User: The target is the type II HSP40 co-chaperone from Saccharomyces cerevisiae.

Target sequence: SVKETKLYDLLGVSPSANEQELKKGYRKAALKYHPDKPTGDTEKFKEISEAFEILNDPQKREIYDQYGLEAARSGGPSFGP

Starting nanobody, numbered sequentially along the chain: QVQLQESGGGLVQPGGSLRLSCAASGSISRFYTIGWYRQTPGNQRELVATIFNLDFINYADSLKGRFTISRENAENTVYLQMNSLKPEDTAIYYCKYLELDRNFDLYEYWGQGTQVTVSS

A model of the two together, with the target as the first chain:
Amino acid sequence: SVKETKLYDLLGVSPSANEQELKKGYRKAALKYHPDKPTGDTEKFKEISEAFEILNDPQKREIYDQYGLEAARSGGPSFGP
Amino acid sequence: QVQLQESGGGLVQPGGSLRLSCAASGSISRFYTIGWYRQTPGNQRELVATIFNLDFINYADSLKGRFTISRENAENTVYLQMNSLKPEDTAIYYCKYLELDRNFDLYEYWGQGTQVTVSS
């Protein structure tokens, strides 16, 4: 079981979501809350973006599922260029 | 920071085609969206097309089928192919990058715009 469901709820997906379901959920939420849309919400857009970065990375997702959001934030640094 | 340069605008007859390009300089390896917007005098900029960081695309409903957005993987360049142009497509076209940093702070970068004029 998972410690919390907040990030899954933000993407509108089940905690059991596979990679494809995560991407579909992210696409739907990102389009809805994009800052340039009438329904846009900059803070929601940031939250959804973070949710996807954590859940779409298997290592960060495992930390999130076991220990929650704060643990995933501290344990999952970006390795980008 | 990121600097954006649009090109490819100009004067075209109705029914014609243009291809706009937006070249970015600086660090763009972590963009969130890249898109094209357009503006006529007295109106707000309106969305034309956006590519998200997973390459899924959103178009303004009225432009779907006539305009195609694309990106060169190796060149930090985004294109807008505009076909079947109409006088109402006359506008200044801007590209925009939306970037999130590692703290998820949001940054917007706009180009200077390129004029597209479709003669009637």

Model: All structures and binding effects here are predictions drawn from computer-modelled interfaces, not measurements.

User: What does L100R do to the nanobody?

Model: Leu100, in CDR3, only grazes the target's Ser49. The mutation is predicted to be very harmful. No reliable binding pose emerges, so there are no new contacts to explain it, though a long, charged side chain may be hard to accommodate here. The starting sequence remains the working design.

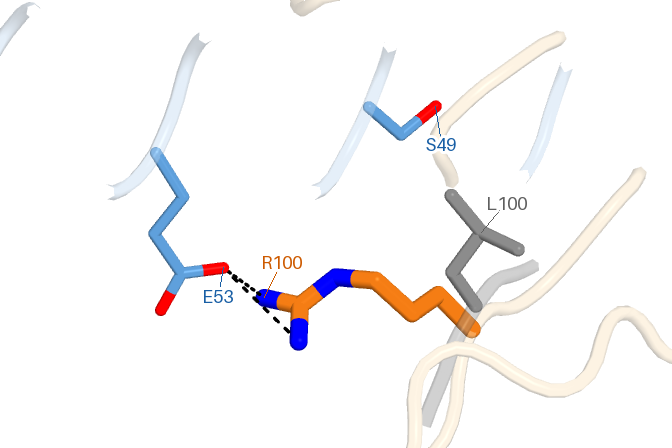
L100R near target Ser49 and Glu53, with the old side chain gray, the new one orange and target residues blue. The close-ups each come from a single predicted structure, whose polar contacts are dashed; the text counts only contacts that most of the models share.

User: What about R30K+F52V?

Model: Arg30 in CDR1 forms a salt bridge with target Glu53, while the binder's Phe52 in CDR2 rests against target Ala30, Leu31 and His34. Together the mutations are predicted to be harmful, and the complex cannot be modelled confidently. Shorter side chains might fail to reach their partners, but neither mutation can be singled out.

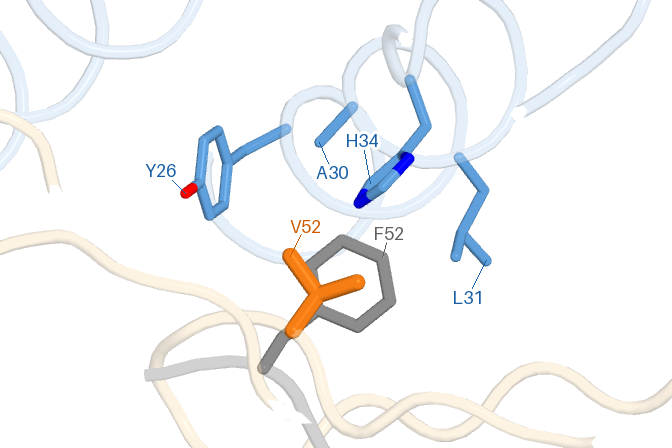
F52V beside target Tyr26, Ala30, Leu31 and His34.

User: And Y32N?

Model: Tyr32 in CDR1 hydrogen-bonds to target Tyr26 and Ser49, and lies against both of them and Phe45. Asparagine is predicted to be harmful here. The nanobody's placement becomes uncertain, perhaps because a small amide cannot cover the surface that the ring does.

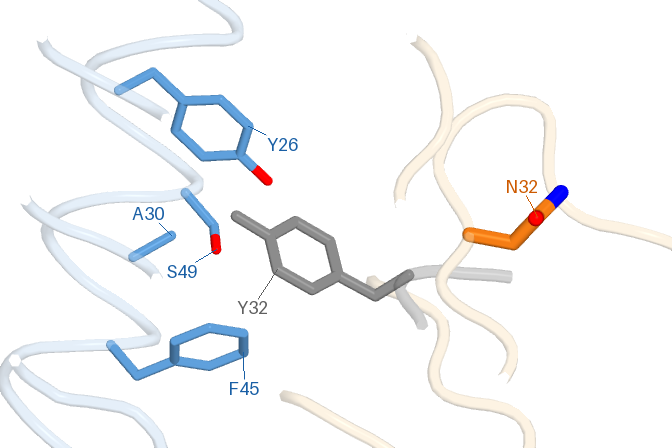
Y32N with target Tyr26, Ala30, Phe45 and Ser49.

User: How does T50F fare?

Model: Thr50 in CDR2 has no consistent contact with the target. This mutation is predicted to be helpful and enters the working design. Phe50 reaches target Leu31, His34, Asp36 and Lys37, probably filling space that threonine leaves empty. Other contacts shift: binder Phe31 picks up target Ser49, while binder Tyr32 loses its hydrogen bond to that serine and its packing against Tyr26 and Phe45.

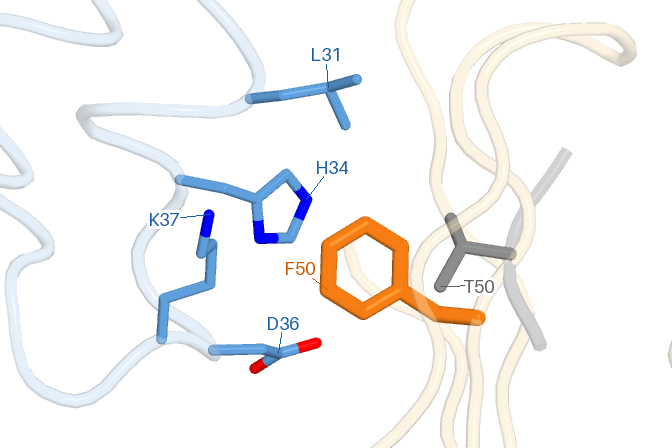
T50F among target Leu31, His34, Asp36 and Lys37.

User: What happens with F31A?

Model: Phe31 in CDR1 now leans on target Ser49. Trimming it is predicted to be harmful. Ala31 merely brushes target Tyr26, and CDR3 contacts rearrange, suggesting that the ring provides support a methyl group cannot.

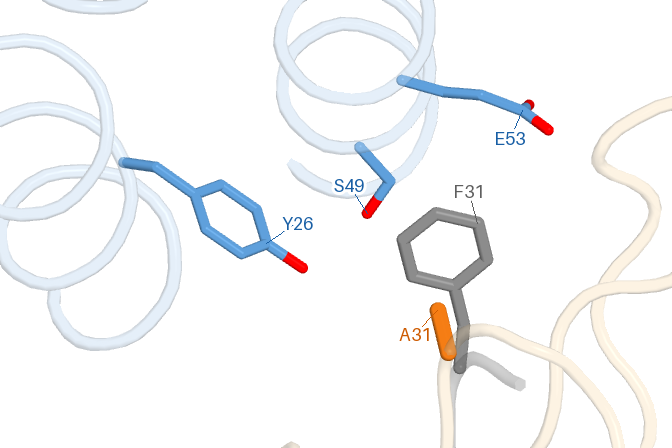
F31A near target Tyr26, Ser49 and Glu53.

User: What about F56Q+D105N?

Model: Phe56 in CDR2 sits against target Tyr26, Arg27 and Leu31, and Asp105 in CDR3 hardly reaches target Lys46. The pair is predicted to be helpful, so both are carried forward. Gln56 stays against Arg27 and hydrogen-bonds to its backbone, while Asn105 has no lasting contact. Binder Asn53 and Leu54 also gain packing against target Tyr26. The new hydrogen bond is a plausible cause, although this variant does not separate the two mutations.

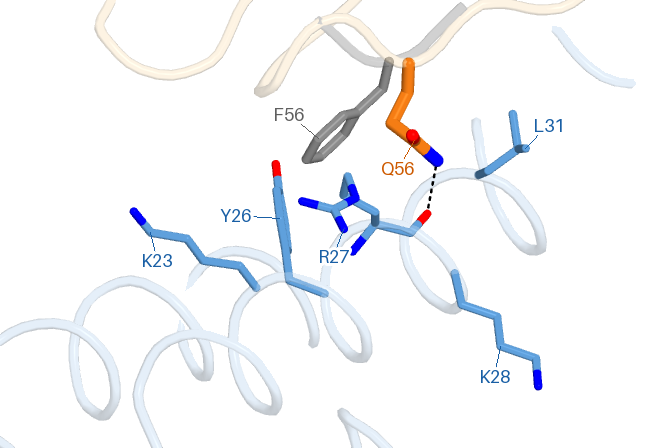
F56Q with target Tyr26, Arg27, Leu31 and their neighbours.

User: And F50Y?

Model: Binder Phe50 nestles among target Leu31, His34, Asp36 and Lys37. Adding a hydroxyl to it is predicted to be severely harmful. The variant has no dependable pose. One possibility is that the ring's tip has neither room nor a suitable partner for a polar group.

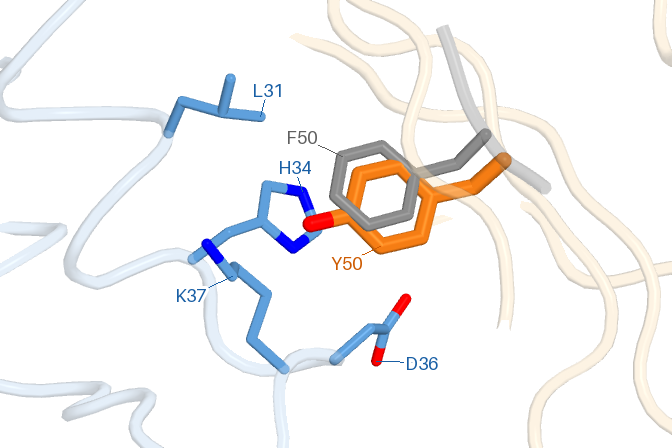
F50Y beside target Leu31, His34, Asp36 and Lys37.

User: What does F31W do?

Model: In the working design, Phe31 contacts target Tyr26, Ser49 and Glu53. Tryptophan is predicted to be harmful. It lies against the target's Phe52 instead, and binder Leu100 loses target Lys46. With alanine also disfavoured, the site seems to suit a ring of phenylalanine's size.

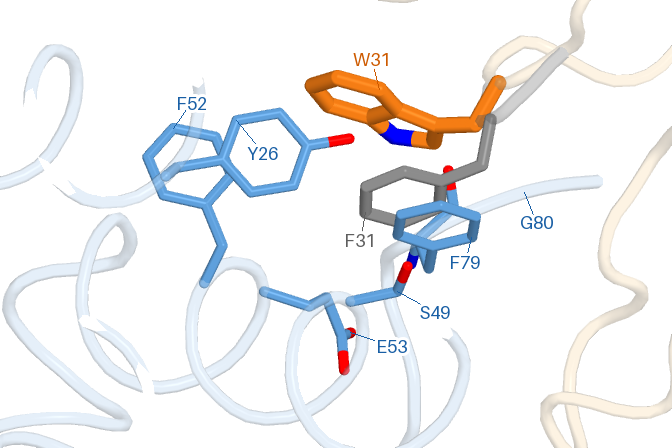
F31W with target residues including Tyr26, Ser49, Phe52 and Glu53.

User: How about F50N+Q56R?

Model: Phe50 covers the target patch from Leu31 to Lys37, and Gln56 bonds to the backbone of target Arg27. This combination is predicted to be very harmful, and no convincing complex results. Losing the ring could empty that patch, and the new arginine could repel Arg27, but their shares are unknown.

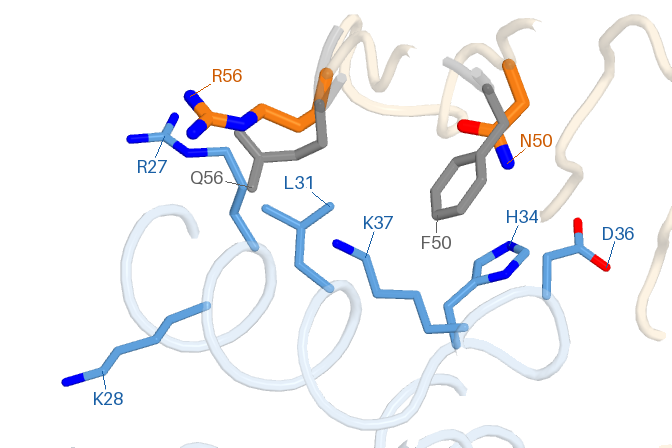
F50N+Q56R near target Arg27, Leu31, His34, Asp36 and Lys37.

User: And F50D alone?

Model: It replaces the same ring, whose target partners include Leu31 and Asp36. Aspartate is predicted to be highly harmful, again leaving the pose unresolved. It probably sacrifices nonpolar packing while bringing a negative charge close to Asp36.

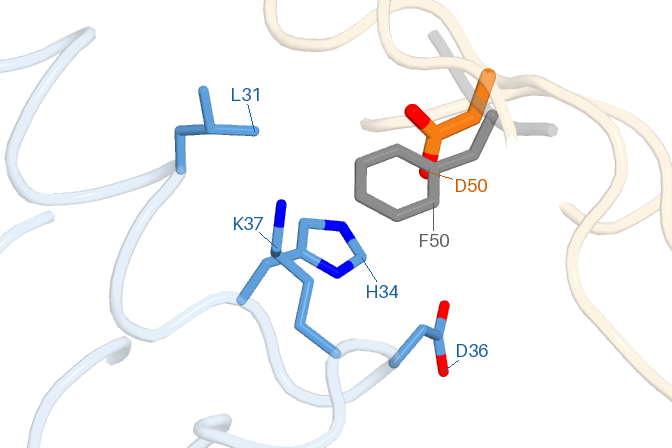
F50D among target Leu31, His34, Asp36 and Lys37.

User: What comes of F52N+L106V?

Model: Binder Phe52 touches target Ala30, Leu31 and His34, while Leu106 in CDR3 touches target Pro35. The variant is predicted to be harmful. Asn52 holds no steady contact, Val106 moves to target Thr42 and Lys46, and binder Phe31 and Asn53 both lose target Tyr26. Lost hydrophobic packing at position 52 may be responsible, though the valine could contribute.

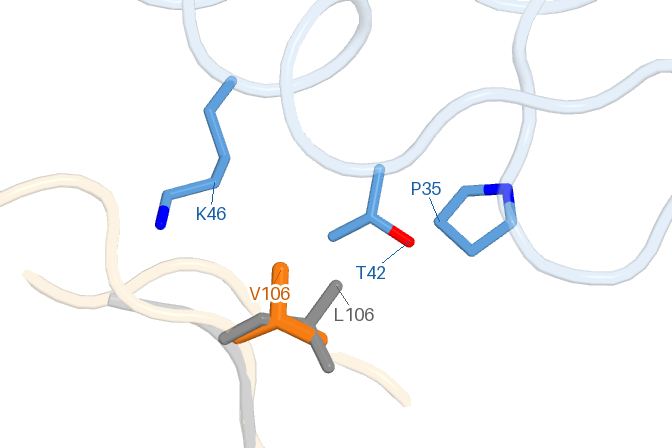
L106V with target Pro35, Thr42 and Lys46.

User: What about T33N+L98I?

Model: Thr33 in CDR1 both packs against target His34 and hydrogen-bonds to it. Leu98 in CDR3 rests on target Pro35. Changing the two is predicted to be harmful. Asn33 keeps the hydrogen bond without the packing, and Ile98 still meets Pro35. Several other contacts are exchanged, so side-chain shape may matter at either position even when the partner stays the same.

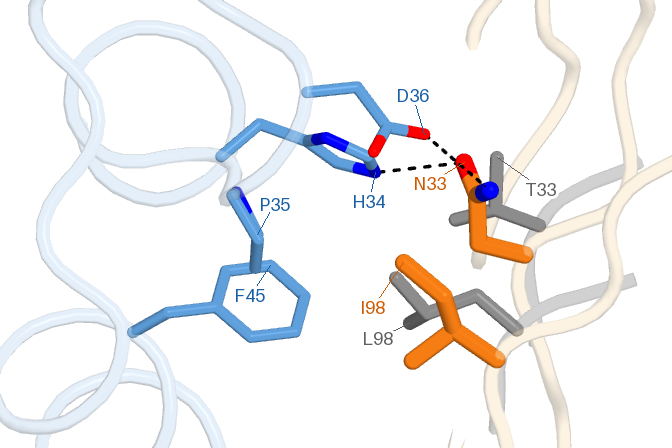
T33N+L98I beside target His34, Pro35, Asp36 and Phe45.

User: And F31Q+F52W?

Model: Binder Phe31 lies across target Tyr26, Ser49 and Glu53, and binder Phe52 across Ala30, Leu31 and His34. These mutations are predicted to be very harmful together. Gln31 trades its packing for a hydrogen bond to Tyr26. Trp52 adds target Tyr26 and Phe45, yet binder Asn53 and Leu54 come away from Tyr26. The larger ring may displace its neighbours, or the loss of Phe31 may dominate.

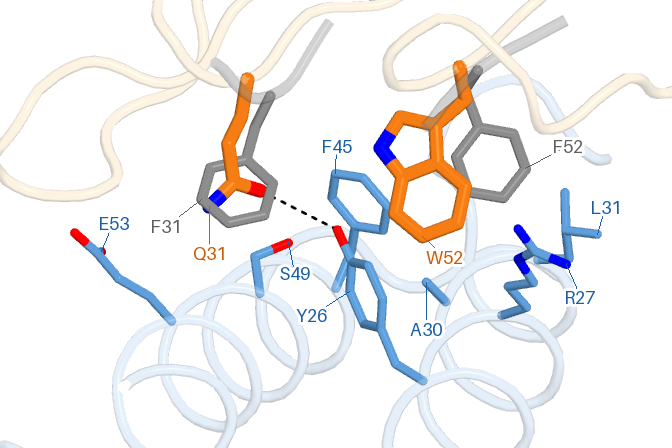
F31Q+F52W with target residues including Tyr26, Ala30, Leu31, Phe45 and Ser49.

User: How does N58Y+N105D do?

Model: Asn58 in CDR2 touches target Lys37. Asn105, which reverts here to aspartate, has no stable partner. The variant is predicted to be helpful and becomes the working design. Tyr58 spans target Leu31 and Lys37, while Asp105 just skims target Lys46. Broader packing by the ring is a reasonable explanation, but the restored charge may also help.

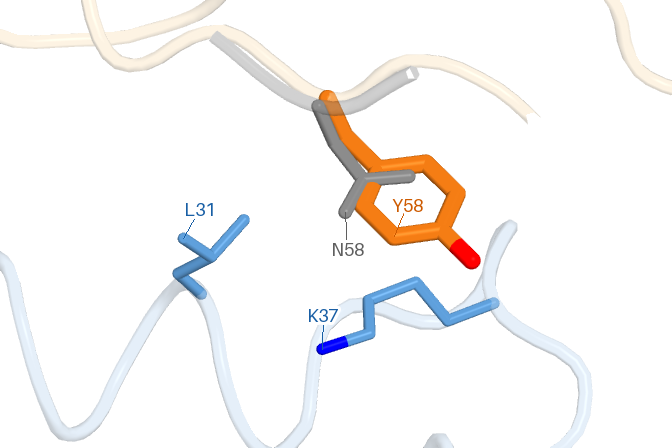
N58Y next to target Leu31 and Lys37.

User: What does F50Y do in this background?

Model: Phe50 still meets target Leu31, His34, Asp36 and Lys37. Once more, tyrosine is predicted to be severely harmful. This time there is a pose to inspect: Tyr50 loses Leu31, binder Gln56 loses its bond to the Arg27 backbone, and binder Phe31 loses target Tyr26. The hydroxyl may shift the ring enough to disturb the wider interface.

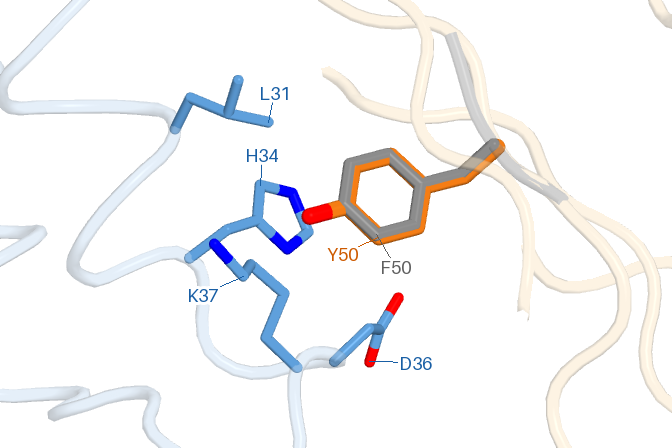
F50Y with target Leu31, His34, Asp36 and Lys37.

User: And F52M?

Model: The binder's Phe52 sits on target Ala30, Leu31 and His34. Methionine is predicted to be helpful, and the working design takes it on. Met52 keeps those partners and reaches target Phe45. Nearby, binder Asn53 swaps packing for a hydrogen bond to target Tyr26, and the Leu54 backbone bonds to target Arg27. A flexible hydrophobic chain probably fits this surface while letting CDR2 settle.

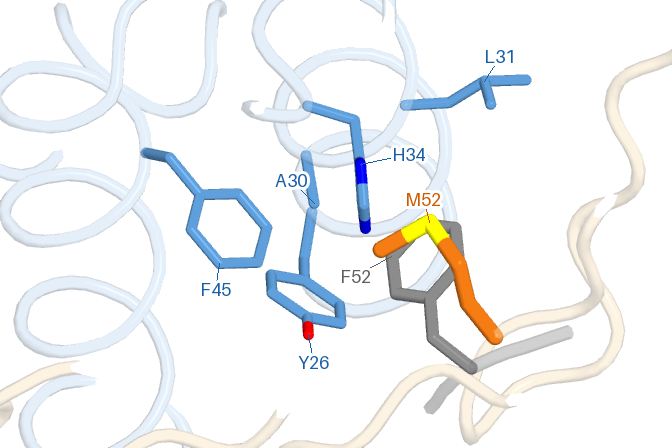
F52M among target Tyr26, Ala30, Leu31, His34 and Phe45.

User: What happens with T33P?

Model: Binder Thr33 holds target His34 through packing and a hydrogen bond. Proline is predicted to be highly harmful. It touches His34 and target Phe45 but cannot supply that bond. Although CDR2 gains contacts with target Arg27, including a salt bridge from Asp55, binder Phe31 loses target Ser49 and Glu53, and Phe50 loses target Asp36. Proline's constrained backbone may reshape CDR1.

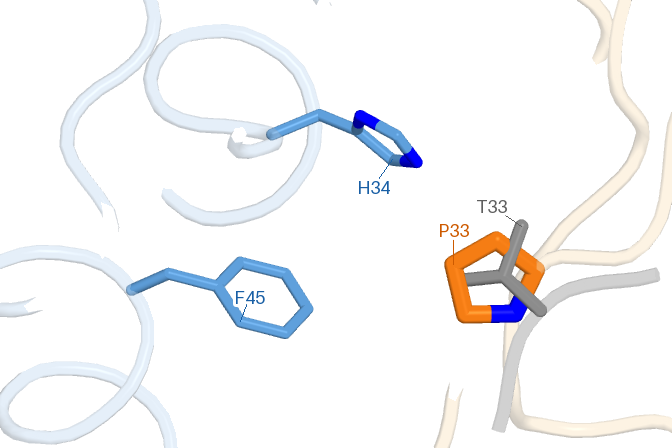
T33P beside target His34 and Phe45.

User: What about R30S?

Model: By now binder Arg30 makes only glancing contact with target Glu53. The mutation is predicted to be harmless, leaving things about level, and the working design keeps arginine. Ser30 has no persistent contact, which suggests that this position now contributes little.

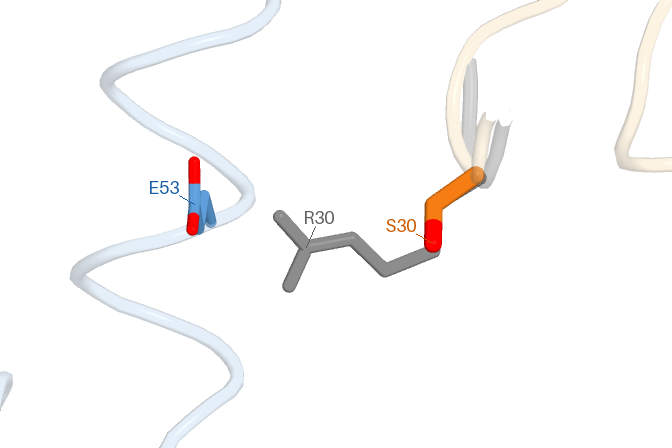
R30S near target Glu53.

User: And F50T+Q56F?

Model: Both restore starting residues. Phe50 occupies the target patch around His34, while Gln56 touches target Arg27 and Leu31 and bonds to the Arg27 backbone. The double reversion is predicted to be very harmful. Thr50 scarcely reaches His34 and Asp36. Phe56 spreads over target Lys23, Tyr26, Arg27 and Leu31, but the hydrogen bonds from binder positions 53, 54 and 56 disappear. Its packing apparently cannot make up for the combined losses.

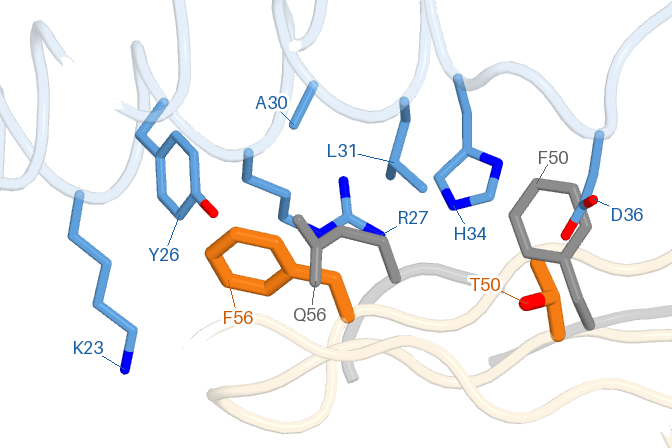
F50T+Q56F with target residues including Tyr26, Arg27, Leu31, His34 and Asp36.

User: Which design is best overall, and what does this target want from a binder?

Model: The best carries T50F+F52M+F56Q+N58Y. Its interface is modelled with confidence, and it is predicted to bind far better than the starting nanobody.

Its sequence is: QVQLQESGGGLVQPGGSLRLSCAASGSISRFYTIGWYRQTPGNQRELVAFIMNLDQIYYADSLKGRFTISRENAENTVYLQMNSLKPEDTAIYYCKYLELDRNFDLYEYWGQGTQVTVSS

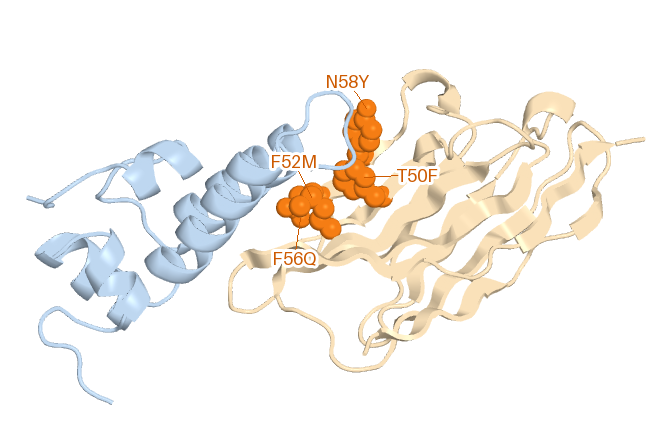
The final complex, with the target pale blue, the binder pale orange and side chains that differ from the start as orange spheres.

The predictions favour a hydrophobic CDR2 cluster around target Leu31 and His34. Phenylalanine at binder position 50 has the clearest support, alongside flexible methionine at 52. Tyrosine at 58, against target Lys37, and glutamine at 56, bonded to the target's Arg27 backbone, also appear suitable, though neither is tested alone.

In CDR1, they favour phenylalanine at 31 against the target's helices, and threonine at 33 for both packing and hydrogen bonding with His34. Binder Tyr37 and Lys96 make polar contacts with target Asp36, and binder Phe104 lies on target Ser49, Glu50 and Glu53, but no variant probes these. In CDR3, Leu98 and Leu106 cover target Pro35, and Leu100 covers target Phe45 and Lys46.

The predictions argue against polar or charged residues at binder position 50, even tyrosine, against much smaller or larger residues at 31, and against proline at 33. In the starting background, they also disfavour arginine at 100 and asparagine at 32. Extra contacts from one side chain are not enough to favour a variant, since what its neighbours lose can matter as much.